# Designing a minibinder against a PaaI family thioesterase: a residue-by-residue walk-through

The target is a PaaI family thioesterase from a Rhodospirillaceae bacterium; the chain used here may be one domain of the protein. Enzymes of this family generally cleave thioester bonds, as in acyl-CoA molecules. Both the structures and the binding outcomes below were computed, not measured, so every effect on binding is a prediction.

Target sequence: MKKKPLQEEPEKSPPPGFVPSSRPSPYVAMIGPLFEVPDDPDNRRGFRVLEGHLNNAGIIHGGMVMSFADNLLARAVSNSGVAMAVTVHMTTDFIGPAHQGDWVEGKAHVTRTTRTLVFVEGEVYTRKRLMMTAKGVFRRLQRKRD

Starting binder, 68 residues: GLSEEELKELVKEMKKATENSDDSFRKHVLQAAQYILEQLKKSDDDDEKEELKEMLEDTIEVYKEEFQ

Here is the predicted structure of the unmutated complex.
């Protein structure tokens, strides 16, 4: 059996500047660890591709990329000062793959906040290529008062 | 507020105006408007319809402010 290379334990060595995501949910604990850059205007987040993230073709599973993108966009919305919001619509374009051991990173920014909605865009990439573009529309949860 | 038919016509105008645009945000706003309009058409709940109308009016206002 081959000995695991150091990159096959990547949850212990994110790039400089990244720390474990704050307040990881049970879902994040299952698919993660996810990482973030504190107080970052680009809302950068990332993870190392693990064996459990792969599909049968040996590249990252499309569902994992989508799960990460949803988290990336939602955190950008939260970081913009919107206390509570839910996804109404998300559009993704799959551009390229990632492989076990790759560092997958994303950035996102809010493009517009209205009384009822937040528009947000993001990109997911490796050092070599763009993996996905994502756009989201979130509905703000507000009290209906006077 | 605008009627459902007035909102539908405004979204049609947005679609026509966006046909030749390569602006990512303009396309995203149109896409949101189209999606919300479809949810409005499907809804049977007056309170839900009013919320969807507000969301759609907000989306149309963004379009006007940014692109017209």
């Amino acid at each position: 059996m081959k000995k695991k290379p150091l990159q096959e334990e990547p949850e212990k060595s994110p790039p400089p500047g990244f720390v474990p995501s704050s307040r990881p949910s049970p879902y994040v604990a299952m698919i993660g660890p996810l990482f973030e850059v504190p107080d970052d205007p680009d809302n950068r987040r990332g993870f190392r591709v693990l064996e459990g993230h792969l599909n049968n073709a040996g590249i990252i599973h499309g569902g994992m990329v989508m799960s990460f993108a949803d988290n990336l966009l939602a955190r950008a919305v939260s970081n913009s000062g919107v206390a509570m919001a839910v996804t109404v619509h998300m559009t993704t374009d799959f551009i390229g793959p990632a492989h076990q051991g790759d560092w997958v990173e994303g950035k996102a920014h809010v493009t517009r906040t209205t009384r009822t909605l937040v528009f947000v865009e993001g990109e997911v990439y490796t050092r070599k290529r763009l993996m996905m573009t994502a756009k989201g529309v979130f509905r703000r949860l507000q009290r209906k008062r006077d | 507020g605008l009627s459902e038919e007035e909102l539908k016509e405004l979204v049609k105008e947005m679609k026509k105006a966006t046909e030749n645009s390569d602006d990512s945000f303009r396309k995203h706003v149109l896409q949101a408007a189209q999606y919300i309009l479809e949810q409005l058409k499907k809804s049977d709940d007056d309170d839900e319809k009013e919320e969807l109308k507000e969301m759609l009016e907000d989306t149309i206002e963004v379009y006007k402010e940014e692109f017209q």

The site on the target is built mostly from strands. Val88 to Thr91 form one stretch, Thr111 and Arg112 lead into a loop at Thr114 to Thr116, Leu117 to Glu121 follow, and Lys135 to Arg139 lie on another strand. The surface is mixed. Val88, Leu117, Phe119 and Val137 offer greasy patches, while Arg112, Arg115, Lys135 and Arg139 bring positive charge.

The starting binder met this surface with its second and third helices. On helix 2, Phe25, His28, Val29 and Ala32 lay against the target's Phe119, Gln31 hydrogen-bonded to Thr91, and Tyr35 covered Val88 and His89. On helix 3, Met55 touched Leu117 and Arg139, Asp58 hydrogen-bonded to the threonines of the loop, and several glutamates paired with arginines. Substitutions were then tried, usually a few at once, always on the template, meaning the best-ranked design so far.

## Y35F/E54D/T59A

Tyr35 on helix 2 packed against the target's Val88 and His89. On helix 3, Glu54 formed a salt bridge with Arg115, and Thr59 only grazed Leu117 and Phe119. The variant made the first residue less polar, shortened the second and trimmed the third.

For Y35F/E54D/T59A on the target, the prediction was a probable improvement, and a plain one, so this variant became the template. Phe35 kept both of Tyr35's contacts. Asp54 sat near Arg115 and Thr116 but only loosely, and Ala59 hardly reached Leu117. Losing a hydroxyl beside Val88 may have helped, but the three changes arrived together and none can be credited alone.

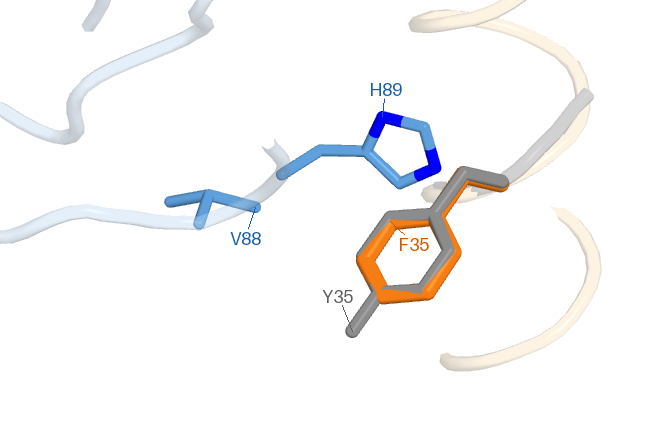
Y35F beside the target's Val88 and His89, with the old side chain in gray, the new one in orange and the target's residues in blue. The close-ups each come from a single predicted structure, whose polar contacts are dashed; the text goes by what most predictions agree on, which may be fewer bonds.

## Q31E/A59M

Gln31 on helix 2 packed on the target's His89 and hydrogen-bonded to Thr91. Ala59 on helix 3 had only slight contact with Leu117. One substitution added a negative charge, and the other a long, greasy side chain.

According to the prediction, the variant bound the target far worse than the template, which stayed in place. Glu31 kept both of the glutamine's contacts and Met59 gained packing on Leu117, so the edited positions looked sound. The losses were among their neighbors: Ser24 to Lys135, Ala32 to Phe119 and Met55 to Val88. The bulk of Met59 may have disturbed the fit around it.

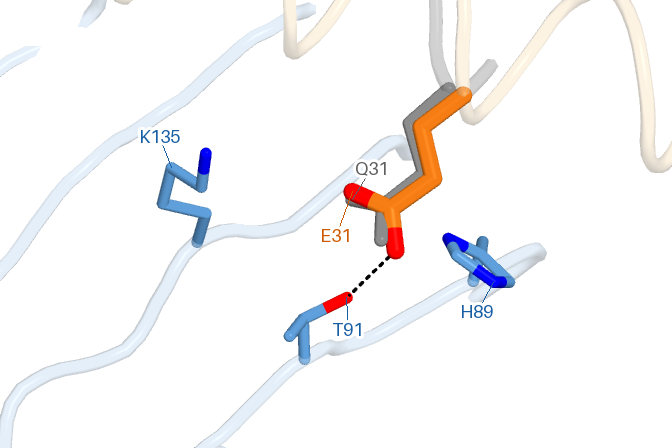
Q31E near the target's His89, Thr91 and Lys135.

## F35Y/M55F/E65I

This variant put tyrosine back at position 35, over Val88 and His89. It also replaced Met55, which packed on the target's Val88, Leu117 and Arg139, and Glu65, which formed a salt bridge with Arg112.

The predicted affinity conferred by F35Y/M55F/E65I trailed that of the template by a wide margin, and the template was kept. The model did not settle on a placement for this binder, so no new contacts can be described. E65I removed a negative charge facing an arginine, which is a likely part of the cost, though the other two changes may share it.

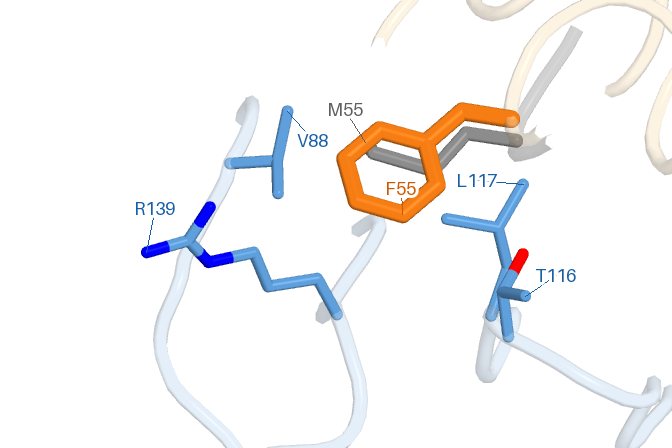
M55F near the target's Val88, Thr116, Leu117 and Arg139.

## F25S/F35L/E66M

Phe25 on helix 2 packed on the target's Thr111, Arg112 and Phe119, and Phe35 on Val88 and His89. Glu66, near the end of helix 3, packed on Arg112 and formed a salt bridge with it.

In the presence of F25S/F35L/E66M, predicted binding to the target appeared strongly diminished, and the template stayed as it was. Ser25 exchanged its packing for a hydrogen bond to Glu121, Leu35 kept Val88 but lost His89, and Met66 held nothing steadily. Some contacts appeared elsewhere, including a salt bridge from the binder's Glu61 to Arg112, but His28 and Ala32 both came away from Phe119. Giving up two aromatic rings and an acid probably cost more than the new contacts returned.

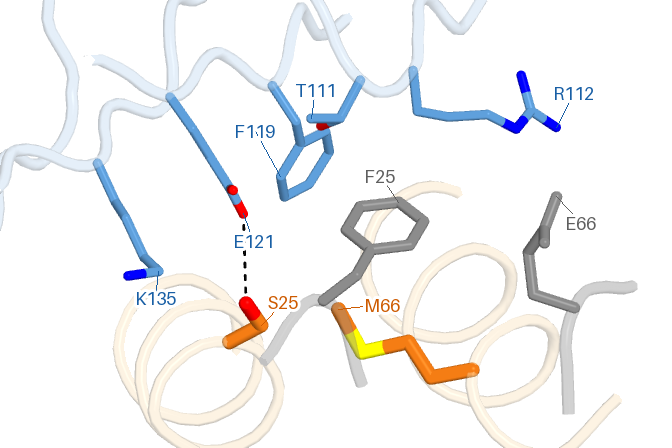
F25S and E66M near the target's Thr111, Arg112, Phe119, Glu121 and Lys135.

## Q31T/A32I/D54R

Gln31 touched the target's His89 and Thr91, while its neighbor Ala32 packed on Phe119 and Val137. Asp54 lay loosely by Arg115 and Thr116. The variant shortened the first, enlarged the second and reversed the charge of the third.

For Q31T/A32I/D54R on the target, the prediction was a probable impairment, and a large one, so the template did not change. No reliable placement emerged for the new side chains. The plainest suspect is D54R, which would set an arginine near the target's own Arg115, where like charges repel. The other two changes cannot be cleared.

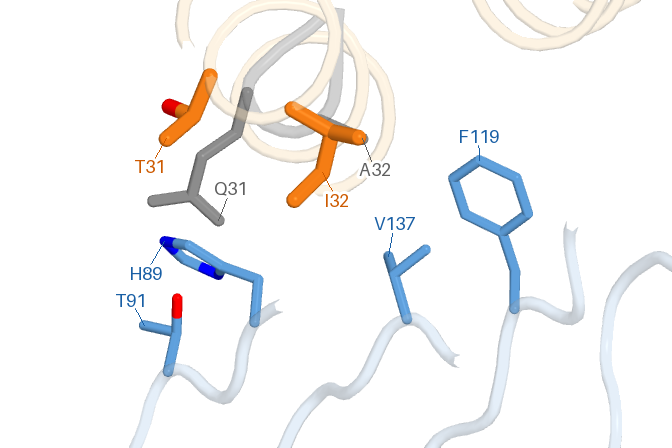
A32I and Q31T near the target's His89, Thr91, Phe119 and Val137.

## F25W/A59V

Phe25 again packed on the target's Thr111, Arg112 and Phe119, and Ala59 only brushed Leu117. Both substitutions added bulk, one a larger aromatic ring and the other a branched side chain.

According to the prediction, the variant bound far worse than the template, which was retained. Trp25 packed on Phe119 and Lys135 but gave up Thr111 and Arg112, while Val59 made only slight contact with Leu117 and Phe119. His28, Val29 and Ala32 all lost their packing on Phe119. The larger side chains may have been too big for a close fit, pushing helix 2 away from that ring.

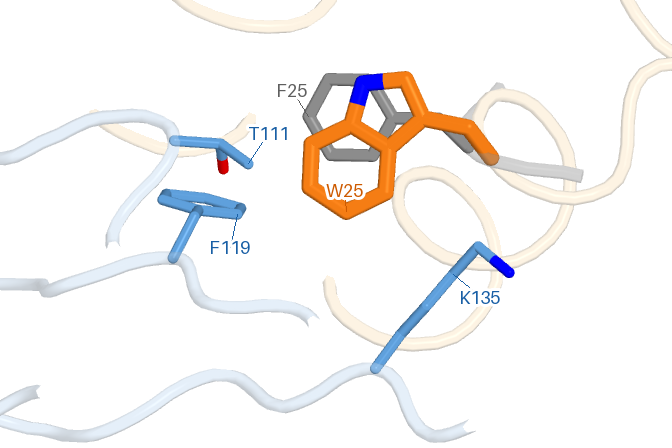
F25W near the target's Thr111, Phe119 and Lys135, with the old binder laid onto the new pose.

## H28F/D54A/M55K

His28, in the middle of helix 2, packed on the target's Phe119, Lys135, Gly136 and Val137. Asp54 sat near Arg115, and Met55 covered Val88, Leu117 and Arg139. The variant made position 28 greasier, removed an acid and introduced a lysine.

The predicted affinity conferred by H28F/D54A/M55K fell far short of the template's, so the template stood. The binder had no dependable placement in the model. Lys55 would bring positive charge towards Arg139 in place of a greasy side chain, a probable penalty. This result therefore says little about phenylalanine at position 28 by itself.

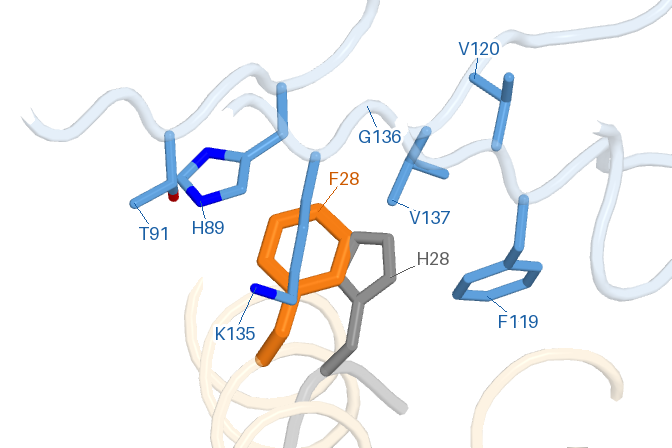
H28F near the target's His89, Thr91, Phe119, Val120, Lys135, Gly136 and Val137.

## S24Y/F35N

Ser24, early in helix 2, hydrogen-bonded to the target's Lys135. Phe35, near the other end of that helix, packed on Val88 and His89. The variant exchanged a small polar residue for a large aromatic one, and a large aromatic one for a small polar one.

In the presence of S24Y/F35N, predicted binding appeared greatly diminished, and the template was unchanged. The model offered no trustworthy view of the new contacts. Asparagine is a poor chemical match for the greasy side chain of Val88, which probably contributed, although S24Y may have done harm too.

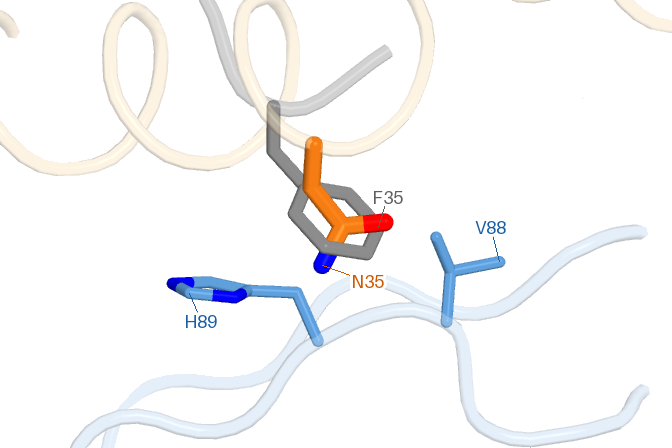
F35N near the target's Val88 and His89.

## F25Y/E51H/D58E

Phe25 packed on Thr111, Arg112 and Phe119 of the target, and Glu51 on Arg139. Asp58 was a hub on helix 3: it packed on Thr114 and Thr116, hydrogen-bonded to both, and also hydrogen-bonded to the backbone of Arg115 and Thr116.

For F25Y/E51H/D58E on the target, the prediction was again a probable impairment, and a large one, leaving the template in place. The computed structure gave no firm position for the three new residues. E51H removed a negative charge beside an arginine, which may have hurt, but the contacts do not show how the loss was shared.

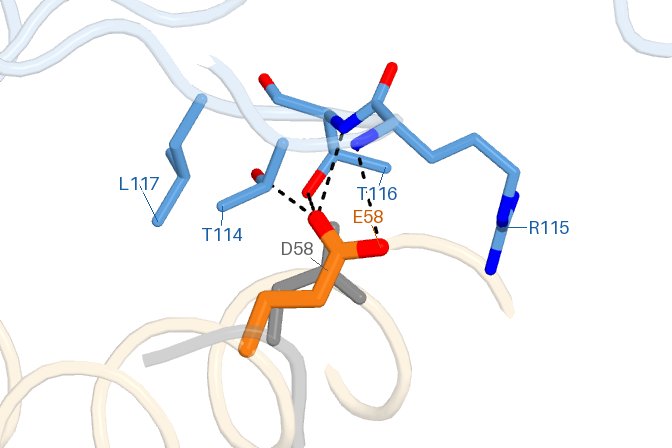
D58E near the target's Thr114, Arg115, Thr116 and Leu117.

## F35H/E51K/D58E

The same glutamate was tried at position 58, now with histidine in place of Phe35 over Val88 and His89, and lysine in place of Glu51 by Arg139.

According to the prediction, this variant bound the target worse than the template, plainly but not drastically, so the template was kept. Here the pose could be read. Glu58 held its hydrogen bonds to the loop and gained a salt bridge with Arg115, and His35 kept its packing and added a hydrogen bond to the backbone of Val88. Lys51, however, placed like charge close to Arg139, and Gln31 lost both His89 and Thr91. The repulsion at Lys51 is a reasonable explanation, though not an isolated one.

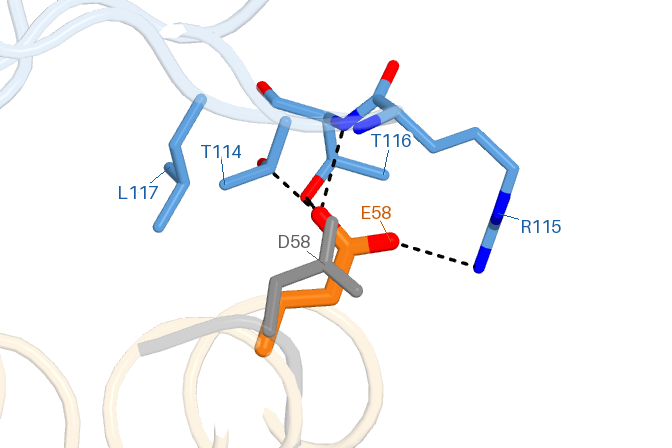
D58E near the target's Thr114, Arg115, Thr116 and Leu117.

## V29Y/I36T/V62L

Val29 on helix 2 packed on the target's Phe119, Ile36 had slight contact with Leu117, and Val62 on helix 3 packed on Arg112. The substitutions brought in a large aromatic, a more polar residue and a slightly larger greasy one.

The predicted affinity conferred by V29Y/I36T/V62L trailed the template's by a wide margin, and the template remained. With no settled pose for the variant, the contacts do not explain the result, and any of the three changes could be responsible.

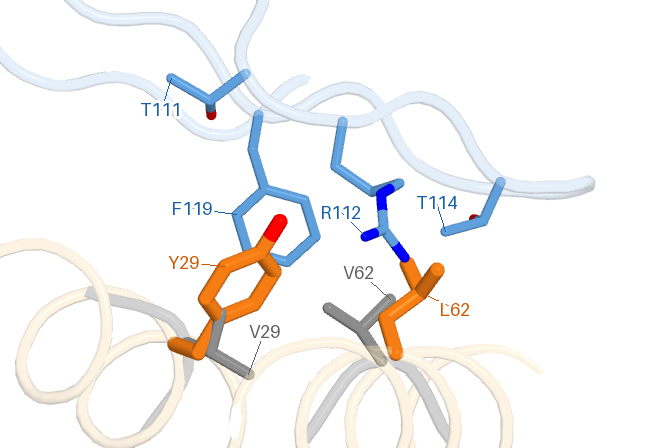
V29Y and V62L near the target's Thr111, Arg112, Thr114 and Phe119, with the variant laid onto the earlier design's pose.

## H28I/Q31A/M55F

His28 packed on Phe119 and the Lys135 to Val137 stretch of the target, Gln31 on His89 with a hydrogen bond to Thr91, and Met55 on Val88, Leu117 and Arg139. All three were replaced by non-polar residues.

In the presence of H28I/Q31A/M55F, predicted binding appeared sharply reduced, and the template carried on unaltered. The model could not place the new residues with confidence. Alanine cannot make the side-chain hydrogen bond that Gln31 made to Thr91, which may account for part of the loss.

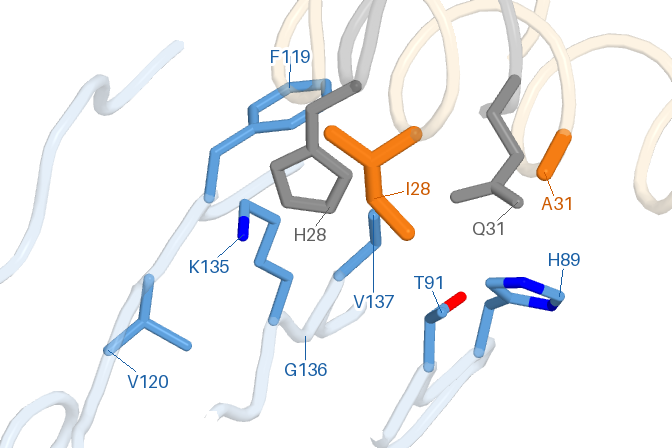
H28I and Q31A near the target's His89, Thr91, Phe119, Val120, Lys135, Gly136 and Val137.

## H28F/V62Y

His28 still lay against Phe119, Lys135, Gly136 and Val137 of the target, and Val62 against Arg112. Both positions received an aromatic residue, one on each helix.

For H28F/V62Y on the target, the prediction was a probable improvement, again a plain one, and this variant became the new template. Phe28 left Phe119 but reached His89, Met90 and Thr91 while keeping Lys135, Gly136 and Val137. Tyr62 packed on Arg112 and Phe119 and hydrogen-bonded to Thr111. Phe25 shifted too, gaining Glu121 and Lys135 while losing Arg112. The larger aromatic surface probably helped, but this variant alone cannot divide the credit.

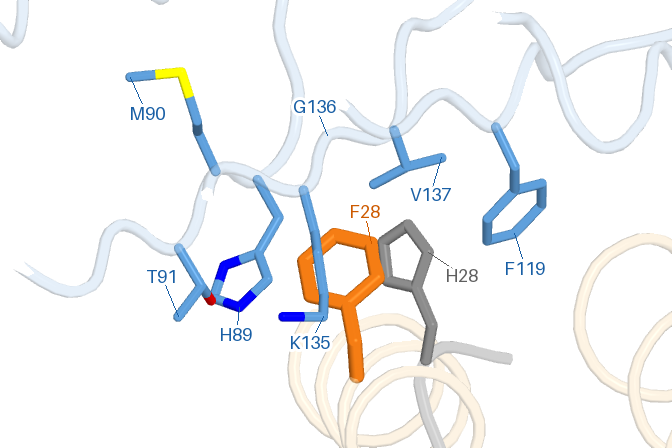
H28F near the target's His89, Met90, Thr91, Phe119, Lys135, Gly136 and Val137.

## F28H/K53A

With Tyr62 left in place, position 28 went back to histidine, replacing the Phe28 that spanned His89 to Thr91 and Lys135 to Val137. Lys53 on helix 3, which had no steady contact with the target, became alanine.

According to the prediction, the variant bound far worse than the template, which was kept. His28 returned to Phe119 but lost His89, Met90 and Thr91, and Tyr62 lost its hydrogen bond to Thr111. Since position 53 touched nothing before or after, the smaller, more polar histidine is the likelier cause.

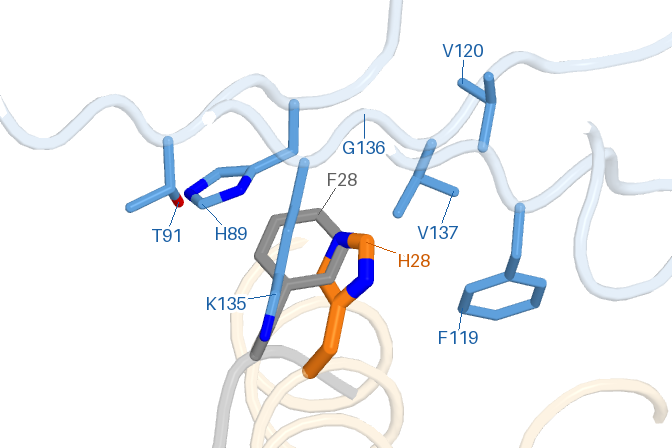
F28H near the target's His89, Thr91, Phe119, Val120, Lys135, Gly136 and Val137.

## K16A/F28H

The same change at position 28 was paired with K16A on helix 1, another site without steady target contact.

The predicted affinity conferred by K16A/F28H was far below that of the template, which did not change. His28 again gave up the His89 to Thr91 stretch, and Met55 lost Val88 and Leu117. Tyr62 picked up Thr114, without evident compensation. A different silent partner with the same large loss again points to position 28.

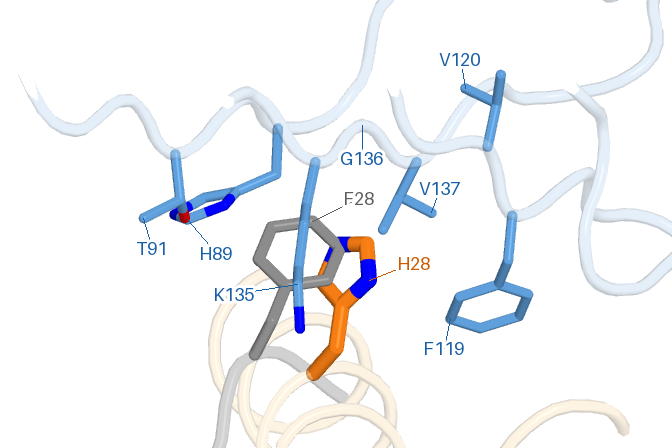
F28H near the target's His89, Thr91, Phe119, Val120, Lys135, Gly136 and Val137.

## F28H/D44T

Here histidine at position 28 came with D44T, in a binder loop that did not touch the target.

In the presence of F28H/D44T, predicted binding to the target appeared much weaker, and the template held. Besides the familiar losses at position 28, Phe25 let go of Glu121 and Lys135, and Met55 of Val88. Phe28 thus seems to support its neighbors' packing as well as its own.

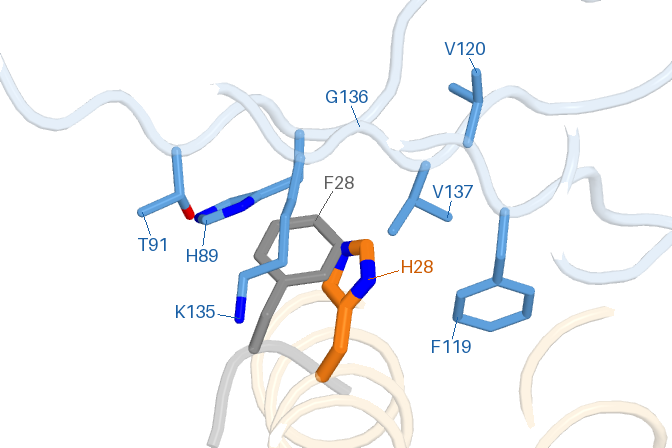
F28H near the target's His89, Thr91, Phe119, Val120, Lys135, Gly136 and Val137.

## A32L/D54Q

Ala32 made slight contact with the target's His89, Phe119 and Val137. Asp54, loose in the earlier template, now packed on Arg115 and formed a salt bridge with it. The variant enlarged the first and neutralized the second.

For A32L/D54Q on the target, the prediction was a probable impairment, and a large one, so the template stayed. Gln54 still hydrogen-bonded to Arg115 but carried no charge to pair with it. Leu32 gained only slight contacts, while Phe25 lost Thr111 and Glu121 and Phe28 lost Met90. Losing the charge pair and crowding helix 2 are both plausible causes.

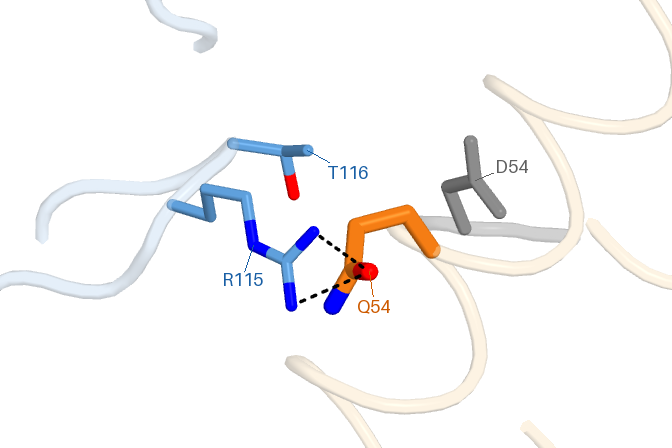
D54Q near the target's Arg115 and Thr116.

## S3T/F28H/D54E

Histidine was placed at position 28 once more, with S3T in a loop away from the target and glutamate in place of Asp54, the partner of Arg115.

According to the prediction, the variant bound the target far worse than the template, which therefore remained the best design. Glu54 kept both the packing and the salt bridge with Arg115, so the contacts show no fault there. His28 held only Lys135, Gly136 and Val137. Ser24 regained its hydrogen bond to Lys135 and Gln31 its packing on His89, yet neither offset the loss.

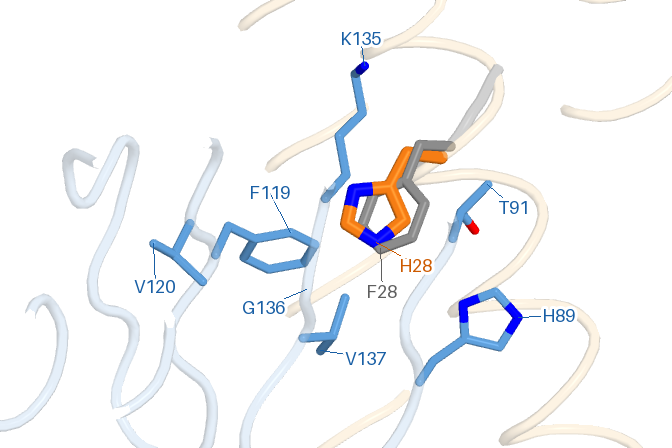
F28H near the target's His89, Thr91, Phe119, Val120, Lys135, Gly136 and Val137.

## The final design

The overall best was the H28F/V62Y variant, which also carries Y35F, E54D and T59A. It was predicted to bind far better than the starting binder, and its modeled interface is confident.

Final binder sequence: GLSEEELKELVKEMKKATENSDDSFRKFVLQAAQFILEQLKKSDDDDEKEELKDMLEDAIEYYKEEFQ

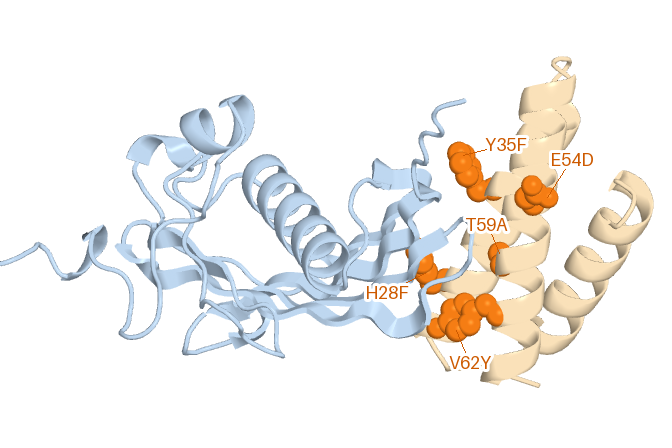
The whole final complex, with the target in pale blue, the binder in pale orange and the side chains that differ from the start as orange spheres.

## What this target wants from a binder

The predictions favor an aromatic, greasy face on helix 2. Phe25 covers Thr111, Phe119, Glu121 and Lys135, and serine, tryptophan and tyrosine there all belonged to variants that fell far behind. Phe28 has the best support: going back to histidine was costly with three different partners that never touched the target. Its benefit was seen alongside Tyr62, however, and an earlier variant with Phe28 failed in other company. At position 35, by Val88, phenylalanine is favored over tyrosine, leucine, asparagine and histidine, though always in combination with other changes.

Helix 3 should supply negative charge and hydrogen bonds. Asp54 faces Arg115, Glu65 faces Arg112, and Asp58 holds the threonine loop. Glutamate at 58 kept those loop contacts in one variant, so its own cost is unclear. Tyr62 adds packing on Arg112 and Phe119, and Met55 bridges Val88, Leu117 and Arg139. Neither phenylalanine nor lysine in place of Met55 appeared in a successful variant.

The predictions advise against positive charge near Arg115 or Arg139, and against losing acids that face arginines. They also suggest caution about bulk at positions 32 and 59, where alanine was kept and every larger replacement came in a variant that lost ground. Finally, a new contact is not proof of a gain: several variants added some and were still predicted to bind far worse.